The target is Copper resistance protein C.

Target sequence: MKNVLKLAFGTALFFSAWASAHVGLTSSSPEDGATLSESPTEITMNFSGDVRLAKIMLHSDDGKMHPLDFSMSMTPKAAYEIAVKNNLASGGYTVYWTAMGGDSHKISGDFSFEVK

Starting binder sequence: QNLSPAQKALLRQYLAELEAAYQAGDIEAEFRIRAEMNEHADLAEPLTMPDDEEEFYATLRRLRRRYLQ

Modelled complex:
């Protein structure tokens, strides 16, 4: 009877299945909800693991799209720095993003900021 | 922007491959093909992954209209 060893391993495996975490955005600059005194020159994004950024859009509250210096790459990264091509006027802004995880799992989100 | 006949032929091949990958649900191939198009097809604006089917086909129509007419 192989009772004792199997119980210990079974418990560990069950706990490991619970600890499964998805890759996600962990921080950004501008920070979500930030109010800035000047137009940002770049958008920075940090993820909890390597992703391939698939799309990023910058919208102002007045409905305009603002150009970003971004192109898709096959190289996975946990950190992205993306230049904002034009000076941003005072107002509210939202960044929308989509990324691919290591198993082609698609993740997406958004964060917002204001320029005084 | 005017593509050469060779550039147009390349773009037609990419668009056919991209549509086939999309219809097969091969997300990895879609990502790879778009990244290759951004690097090699001399497009004015880099492609990104579409949010849905409407955006996918709108992008195909835009590329055909702009470069292949």
């Amino acid at each position: 009877m192989k009772n004792v060893l199997k119980l210990a391993f079974g418990t560990a495996l069950f706990f490991s299945a619970w600890a499964s975490a998805h890759v996600g955005l962990t921080s950004s600059s501008p920070e979500d909800g930030a109010t800035l005194s000047e137009s940002p020159t770049e958008i920075t994004m940090n993820f909890s693991g390597d992703v391939r950024l698939a799309k990023i859009m910058l919208h102002s509250d007045d409905g305009k799209m603002h150009p970003l210096d971004f192109s898709m790459s096959m190289t996975p990264k946990a950190a992205y720095e993306i230049a904002v091509k034009n000076n941003l006027a005072s107002g509210g802004y939202t960044v929308y993003w989509t990324a691919m995880g290591g198993d082609s799992h698609k993740i997406s989100g958004d964060f917002s900021f204001e320029v005084k | 922007q005017n593509l050469s006949p060779a550039q147009k032929a390349l773009l037609r091949q990419y668009l056919a491959e991209l549509e086939a990958a999309y219809q097969a649900g091969d997300i990895e191939a879609e990502f790879r093909i778009r990244a290759e198009m951004n690097e090699h097809a001399d497009l004015a604006e880099p492609l990104t992954m579409p949010d849905d089917e409407e955006e996918f086909y709108a992008t195909l129509r835009r590329l055909r209209r702009r470069y292949l007419q």

All structures and binding outcomes here are computed predictions, with no affinity measurements behind them.

In the starting binder, the first baseline, Ile27 rests on the target's Met100, while Asn2 and Ala6 make no steady target contact. What does N2Q/A6E/I27L do?

Prediction: The variant is predicted to bind more tightly and becomes the baseline. Leu27 lies against target Lys106, whose long carbon chain can suit a nonpolar neighbour. Gln2 and Glu6 stay off the target, but the three mutations arrive together, so none can take sole credit.

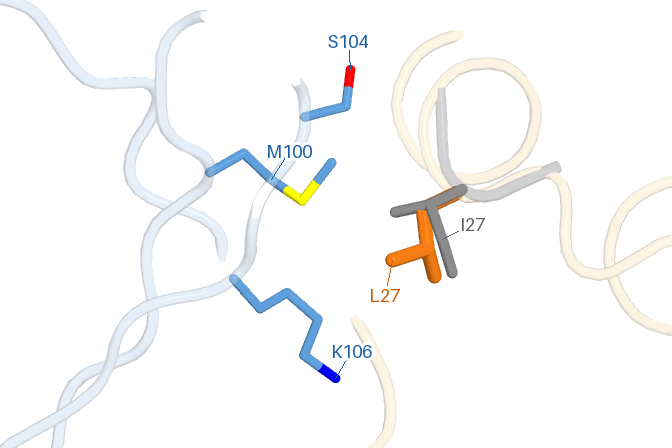
I27L near target Met100, Ser104 and Lys106, with the old side chain gray, the new one orange and target residues blue. In every panel, a dashed line is a polar contact in that particular model; some don't hold up in repeat predictions, and the text doesn't count them.

Binder Arg32 touches target Met74, and binder Asp51 and Glu55 both form salt bridges with target Lys55. How does R32Y/D51Q/E55Q compare?

Prediction: It is predicted to bind far more weakly and is dropped. No reliable bound arrangement emerges. Glutamine can hydrogen bond but has no charge, so losing the acids around Lys55 is a plausible cause, though Tyr32 may contribute.

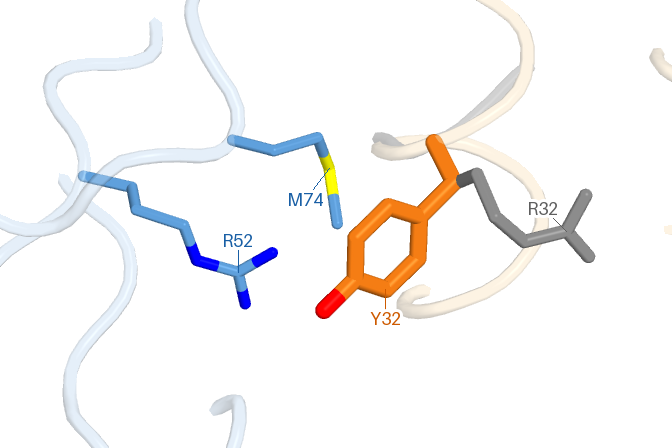
R32Y overlaid on the baseline pose, beside target Arg52 and Met74.

In the binder's loop, Pro46 meets target Ser71, Thr48 lies against target Lys55 and Phe70, and Asp51 pairs with that lysine. What follows from P46I/T48W/D51N?

Prediction: Much weaker binding is expected, so the baseline stays. The binder's placement is uncertain. The mutations may loosen the loop and crowd it with tryptophan while removing a charge that complements Lys55.

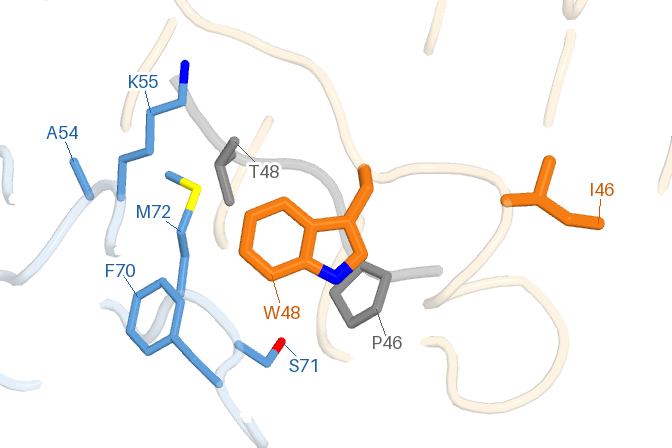
T48W and P46I on the baseline pose, near target Lys55, Phe70 and Ser71.

Binder Leu27 touches target Lys106, and Glu28 forms a salt bridge with target Arg52 and a hydrogen bond to Ser104. Binder Met49 nestles against target Ala54 and Met72, with a backbone hydrogen bond to the alanine. What about L27Y/E28I/M49D?

Prediction: This variant is predicted to bind far more weakly and is set aside. Its contacts cannot be assigned with confidence. Isoleucine cannot reproduce the polar bonds of Glu28, and Asp49 would probably put a charge on a nonpolar patch.

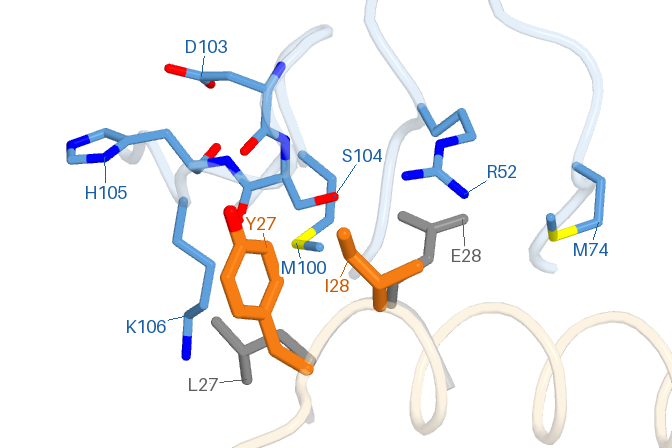
L27Y and E28I on the baseline pose, near target Arg52, Met100, Ser104 and Lys106.

Binder Phe31 sits among target Arg52, Leu53, Ala54, Met72, Ser73, Met74 and Met100. Binder Arg34 and Pro46 touch target Met72 and Ser71, respectively. How does F31N/R34L/P46H fare?

Prediction: Computed binding is much weaker, and the baseline holds. There is no dependable structure to inspect, but small, polar asparagine seems a poor substitute for an aromatic ring among methionines. The other mutations may add to the loss.

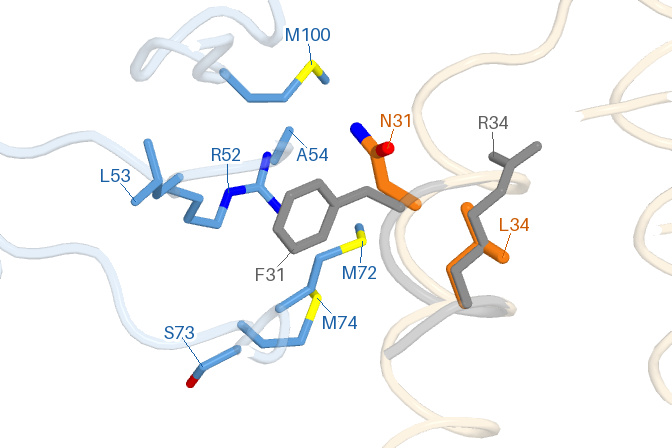
F31N and R34L on the baseline pose, among target Ala54, Met72, Met74 and Met100.

Binder Ala35 touches target Met74, whereas binder His40 and Arg64 have no lasting target contact. What is the effect of A35V/H40R/R64E?

Prediction: The variant is predicted to bind more tightly, and all three mutations carry forward. Val35 reaches target Met72 and Ser73 as well as Met74, while Arg40 and Glu64 remain off the target. The backbone of binder Pro50 gains a hydrogen bond to target Lys106, from which Leu27 eases away. Fuller nonpolar packing by valine may help, although it is not tested alone.

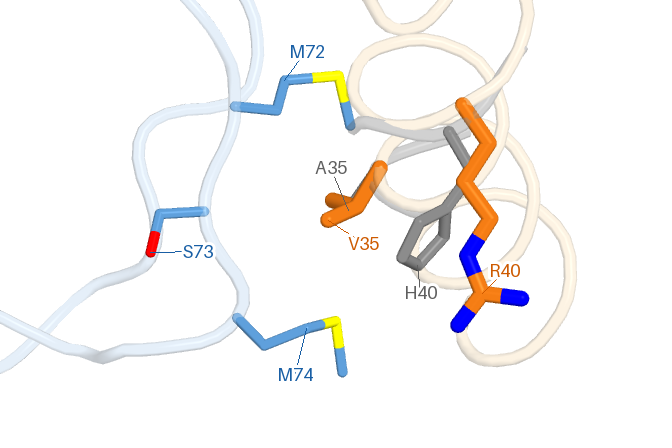
A35V and H40R, with target Met72, Ser73 and Met74.

Binder Glu28 bonds with target Arg52 and Ser104, Arg34 leans on target Met72, and Glu55 pairs with target Lys55. What happens with E28D/R34M/E55R?

Prediction: It is predicted to bind far more weakly and is not kept. The shorter Asp28 retains the Arg52 salt bridge but loses Ser104, and Arg55 has no steady partner. Met34 still touches Met72, and binder Leu27 gains packing on target Met100 and Lys106. The lost polar bonds, along with a positive charge near Lys55, probably outweigh that gain.

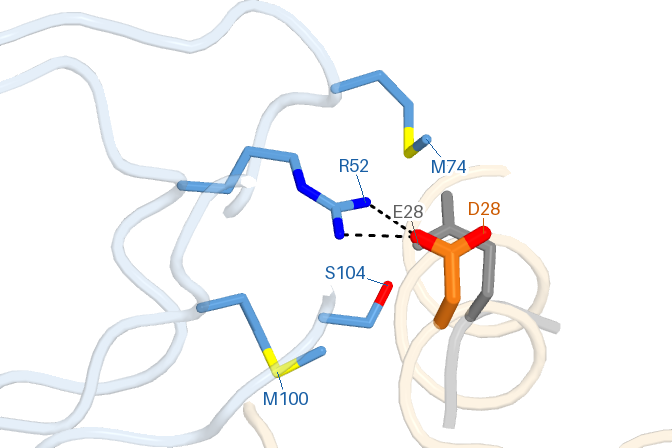
E28D beside target Arg52 and Ser104.

Binder Leu27 now only grazes target Met100, Ser104 and Lys106. Binder Arg34 contacts target Met72, and Thr48 contacts target Lys55 and Phe70. Where does L27G/R34M/T48I lead?

Prediction: Modelled binding weakens sharply, leaving the baseline in place. Met34 and Ile48 keep the same partners, Gly27 skims Met100, and binder Asp51 gains packing on Lys55. However, binder Met49 loses Met72 and Pro50 loses its bond to Lys106. Glycine may destabilize the helix, or isoleucine may shift the loop.

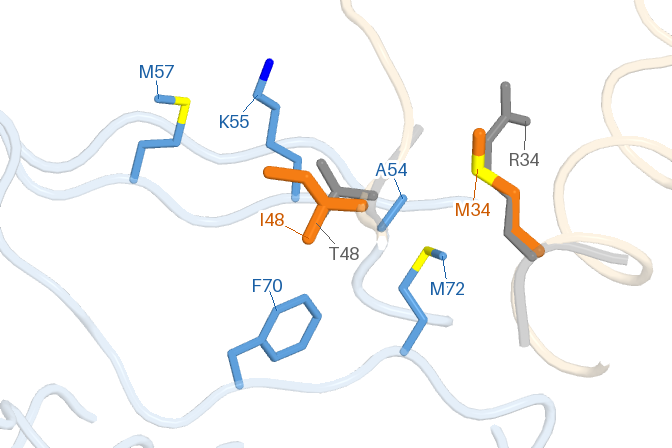
T48I and R34M near target Lys55, Phe70 and Met72.

Binder Glu28 engages target Arg52 and Ser104, Thr48 rests on target Lys55 and Phe70, and Glu55 pairs with that lysine. What does E28Q/T48I/E55Q give?

Prediction: The variant is predicted to bind much more weakly and is discarded. It has no trustworthy bound position. Glutamine roughly preserves glutamate's size, which suggests that charge matters here, though Ile48 is also a suspect.

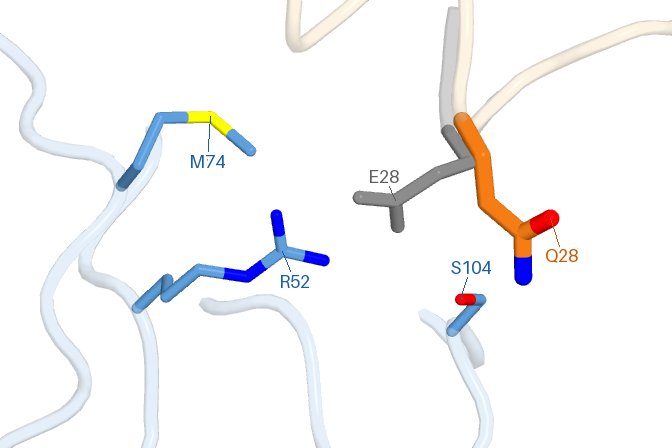
E28Q on the baseline pose, with target Arg52, Met74 and Ser104.

Binder Asn38 brushes target Ser71 and Met72, Pro46 touches that serine, and Thr48 meets target Lys55 and Phe70. How does N38R/P46S/T48Q compare?

Prediction: A large drop in binding is predicted, so the baseline remains. How this variant would sit is unclear. Serine may relax a loop that proline holds in shape, and the longer side chains at 38 and 48 may fit poorly.

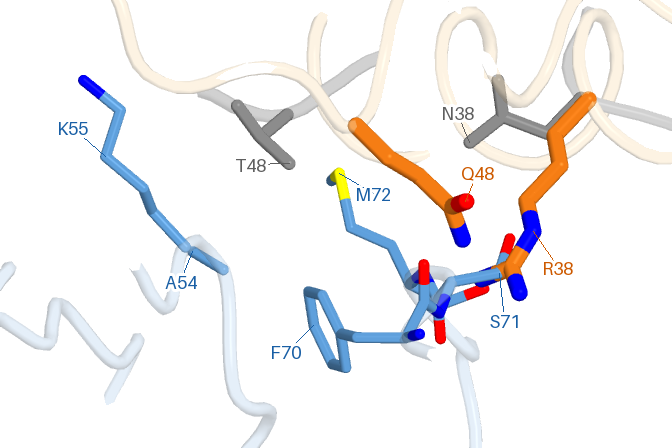
T48Q and N38R on the baseline pose, near target Lys55, Phe70, Ser71 and Met72.

Binder Phe31 occupies the methionine-rich patch beside target Arg52, Asn38 lightly touches target Ser71 and Met72, and Asp51 pairs with target Lys55. What comes of F31R/N38Y/D51H?

Prediction: It is predicted to bind far more weakly and goes no further. No convincing complex results. Arg31 would bring positive charge into a largely nonpolar site next to Arg52, while His51 gives up an acid, and either could be costly.

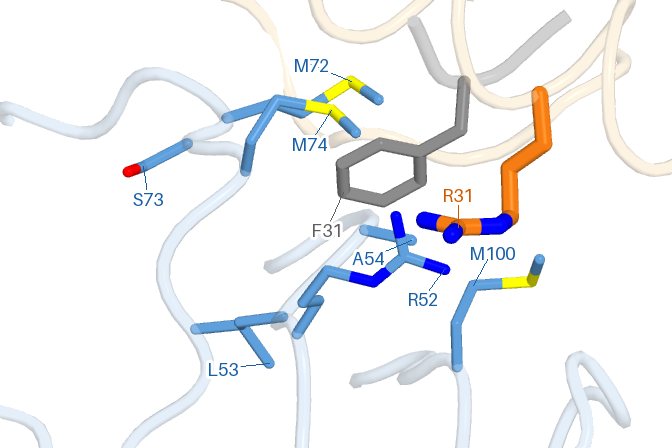
F31R on the baseline pose, among target Arg52, Met72, Met74 and Met100.

Binder Leu27 skims target Met100, Ser104 and Lys106, the backbone of Pro50 bonds to target Lys106, and Asp51 pairs with target Lys55. What does L27V/P50W/D51E do?

Prediction: This variant is predicted to bind more weakly, and the baseline stands. Trp50 spreads over target Ala54, Thr98, Met100 and Lys106, but the backbone bond disappears, and neither Glu51 nor binder Glu55 pairs with Lys55. Val27 makes only glancing contact. Binder Glu28 gains packing on Ser104, while Phe31 loses target Ser73 and Met49 loses packing on Ala54. The added bulk apparently fails to repay the lost polar bonds.

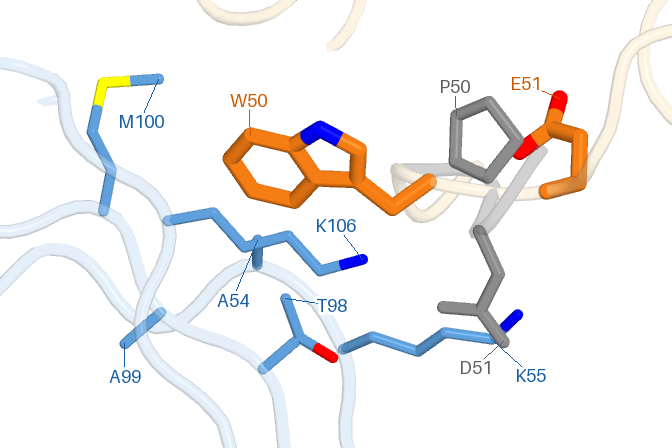
P50W and D51E near target Lys55, Thr98, Met100 and Lys106.

Binder Phe31 lies among the target's methionines, Thr48 meets target Lys55 and Phe70, and Met49 touches target Ala54 and Met72. How does F31W/T48Y/M49I fare?

Prediction: Far weaker binding is expected, and the mutations are dropped. The new contacts are too uncertain to describe. Larger side chains at 31 and 48 may overfill their sites, and branched Ile49 may disturb the backbone hydrogen bond to Ala54.

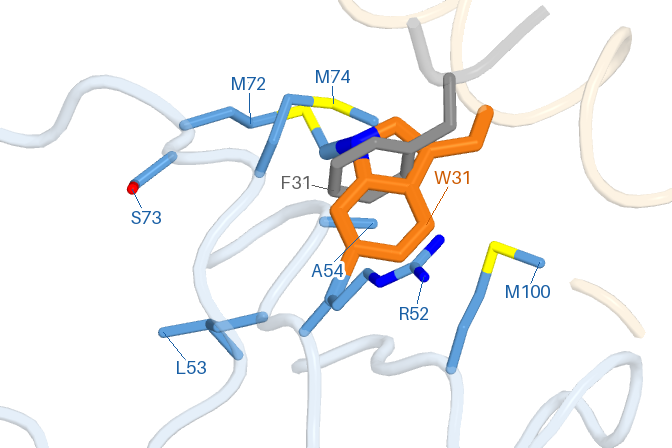
F31W among target Arg52, Ala54, Met72, Met74 and Met100.

Binder Pro46 rests on target Ser71, while binder Asp51 and Glu55 share target Lys55. What follows from P46T/D51E/E55W?

Prediction: The variant is predicted to bind much more weakly, so nothing carries forward. Its position on the target is unresolved. Trp55 cannot form a salt bridge, and Glu51, though still acidic, may be too long to place its charge as aspartate does.

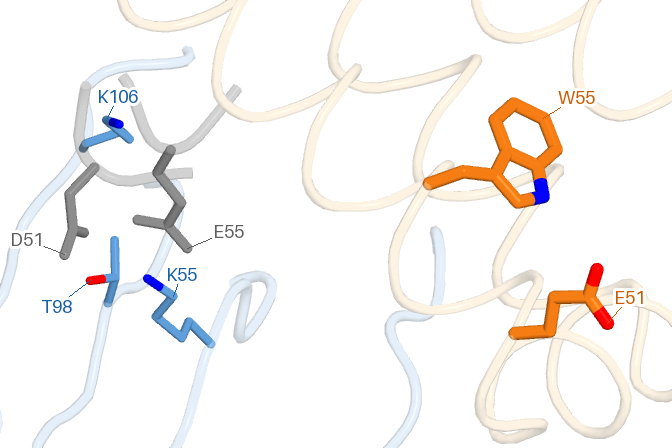
D51E and E55W on the baseline pose, with target Lys55, Thr98 and Lys106.

Binder Phe31 contacts target Arg52, Ala54, Met72, Ser73, Met74 and Met100. Binder Arg34 also touches Met72, and Asp51 pairs with target Lys55. What about F31L/R34I/D51H?

Prediction: Computed binding falls steeply, and the baseline is retained. Leu31 no longer reaches Ala54 or Ser73, Ile34 keeps Met72, and His51 forms no salt bridge. Binder Pro46 and Pro50 lose their contacts, although Leu27 gains packing and Thr48 hydrogen bonds to Lys55. A less well filled patch and the missing charge are likely contributors.

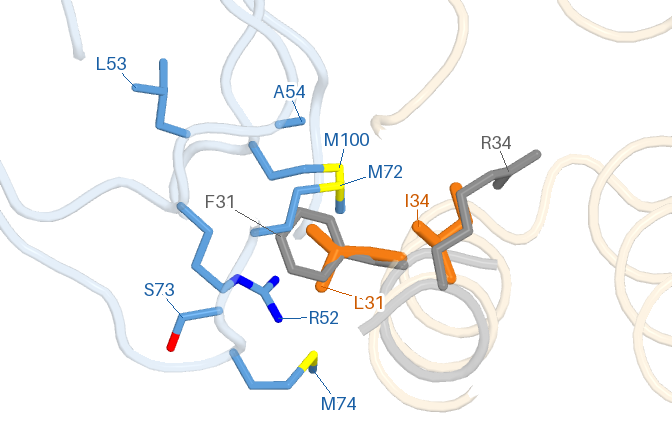
F31L and R34I near target Ala54, Met72, Ser73, Met74 and Met100.

Binder Leu27 grazes target Met100, Ser104 and Lys106, Val35 covers target Met72 through Met74, and Thr48 touches target Lys55 and Phe70. What is the effect of L27W/V35L/T48V?

Prediction: It is predicted to bind far more weakly and is set aside. Trp27 settles on Met100, Leu35 and Val48 keep the old partners, and binder Asp51 gains a hydrogen bond to target Thr98. These contacts do not explain the loss.

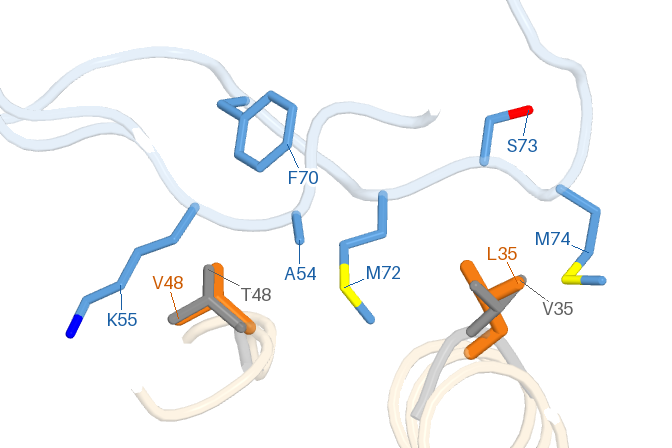
T48V and V35L with target Lys55, Phe70, Met72 and Met74.

Binder Glu36, in the second helix, and Ala41 and Asp42, in the following loop, make no steady target contact. How does E36Q/A41I/D42P compare?

Prediction: The variant is predicted to bind more tightly and becomes the baseline. The new residues also stay off the target, though binder Leu27 regains its packing on target Lys106. Direct contacts explain little here. Proline may help shape the loop, but its part cannot be separated from the others.

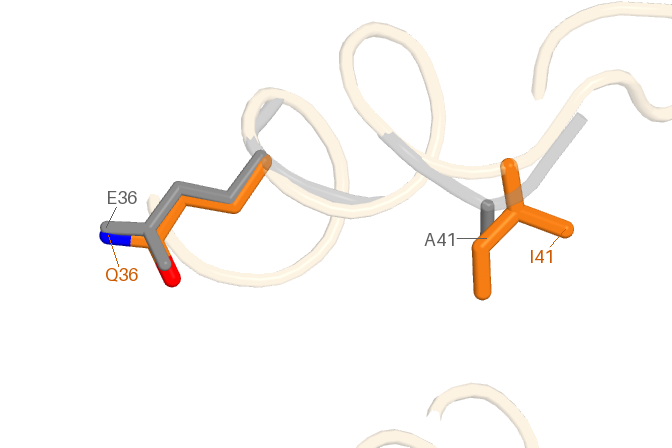
E36Q and A41I, with no target residue close enough to be drawn.

Binder Leu27 lies against target Lys106, Arg34 against target Met72, and Val35 across target Met72 through Met74. What does L27I/R34Y/V35A give?

Prediction: Much weaker binding is predicted, and the baseline is unchanged. Ile27 touches target Met100, Tyr34 keeps Met72, and Ala35 reaches only Met74. Binder Pro50 loses its bond to Lys106. Thinner packing at 35 and the loss of Lys106 may be responsible, though Tyr32 could also matter.

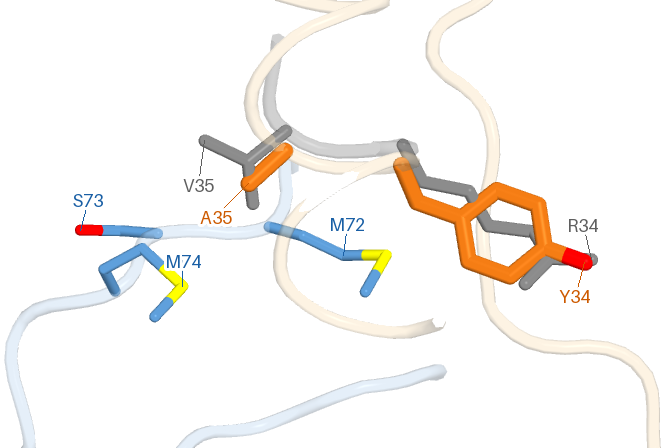
V35A and R34Y beside target Met72, Ser73 and Met74.

The best design overall combines N2Q/A6E/I27L, A35V/H40R/R64E and E36Q/A41I/D42P. It is predicted to bind far more tightly than the start, with a confidently modelled interface.

Final binder sequence: QQLSPEQKALLRQYLAELEAAYQAGDLEAEFRIRVQMNERIPLAEPLTMPDDEEEFYATLRRLERRYLQ

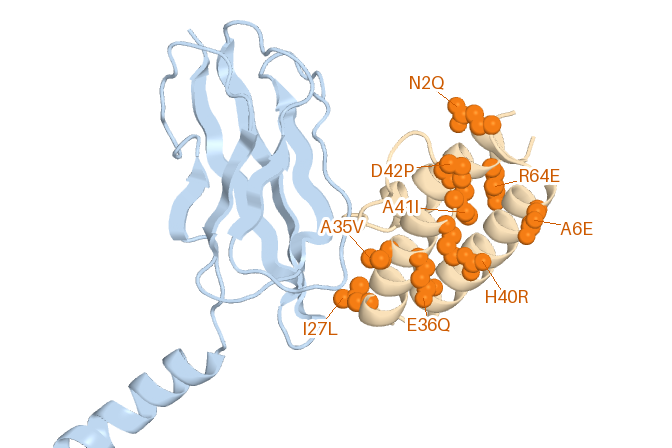
The whole final complex, with the target pale blue, the binder pale orange and side chains that differ from the start as orange spheres.

The predictions favor a binder with a nonpolar centre and acids on either side. On its second helix, that means phenylalanine at 31 among target Met72, Met74 and Met100, valine at 35, and leucine at 27 against target Lys106, with binder Arg32 and Arg34 also touching the methionines. Glutamate at 28 reaches both target Arg52 and Ser104, while aspartate at 51 and glutamate at 55 complement target Lys55. In the binder's loop, Pro46 and Thr48 supply compact packing, and Met49 and Pro50 make backbone hydrogen bonds to target Ala54 and Lys106.

The predictions disfavor variants that neutralize, reverse or resize those acids, replace Phe31, Arg34 or Thr48, or add bulky rings to the contacting loop. Because mutations always come in groups, these preferences are inferences. Every predicted gain leaves the central phenylalanine and the salt bridges intact, changing only residues at the rim or away from the target.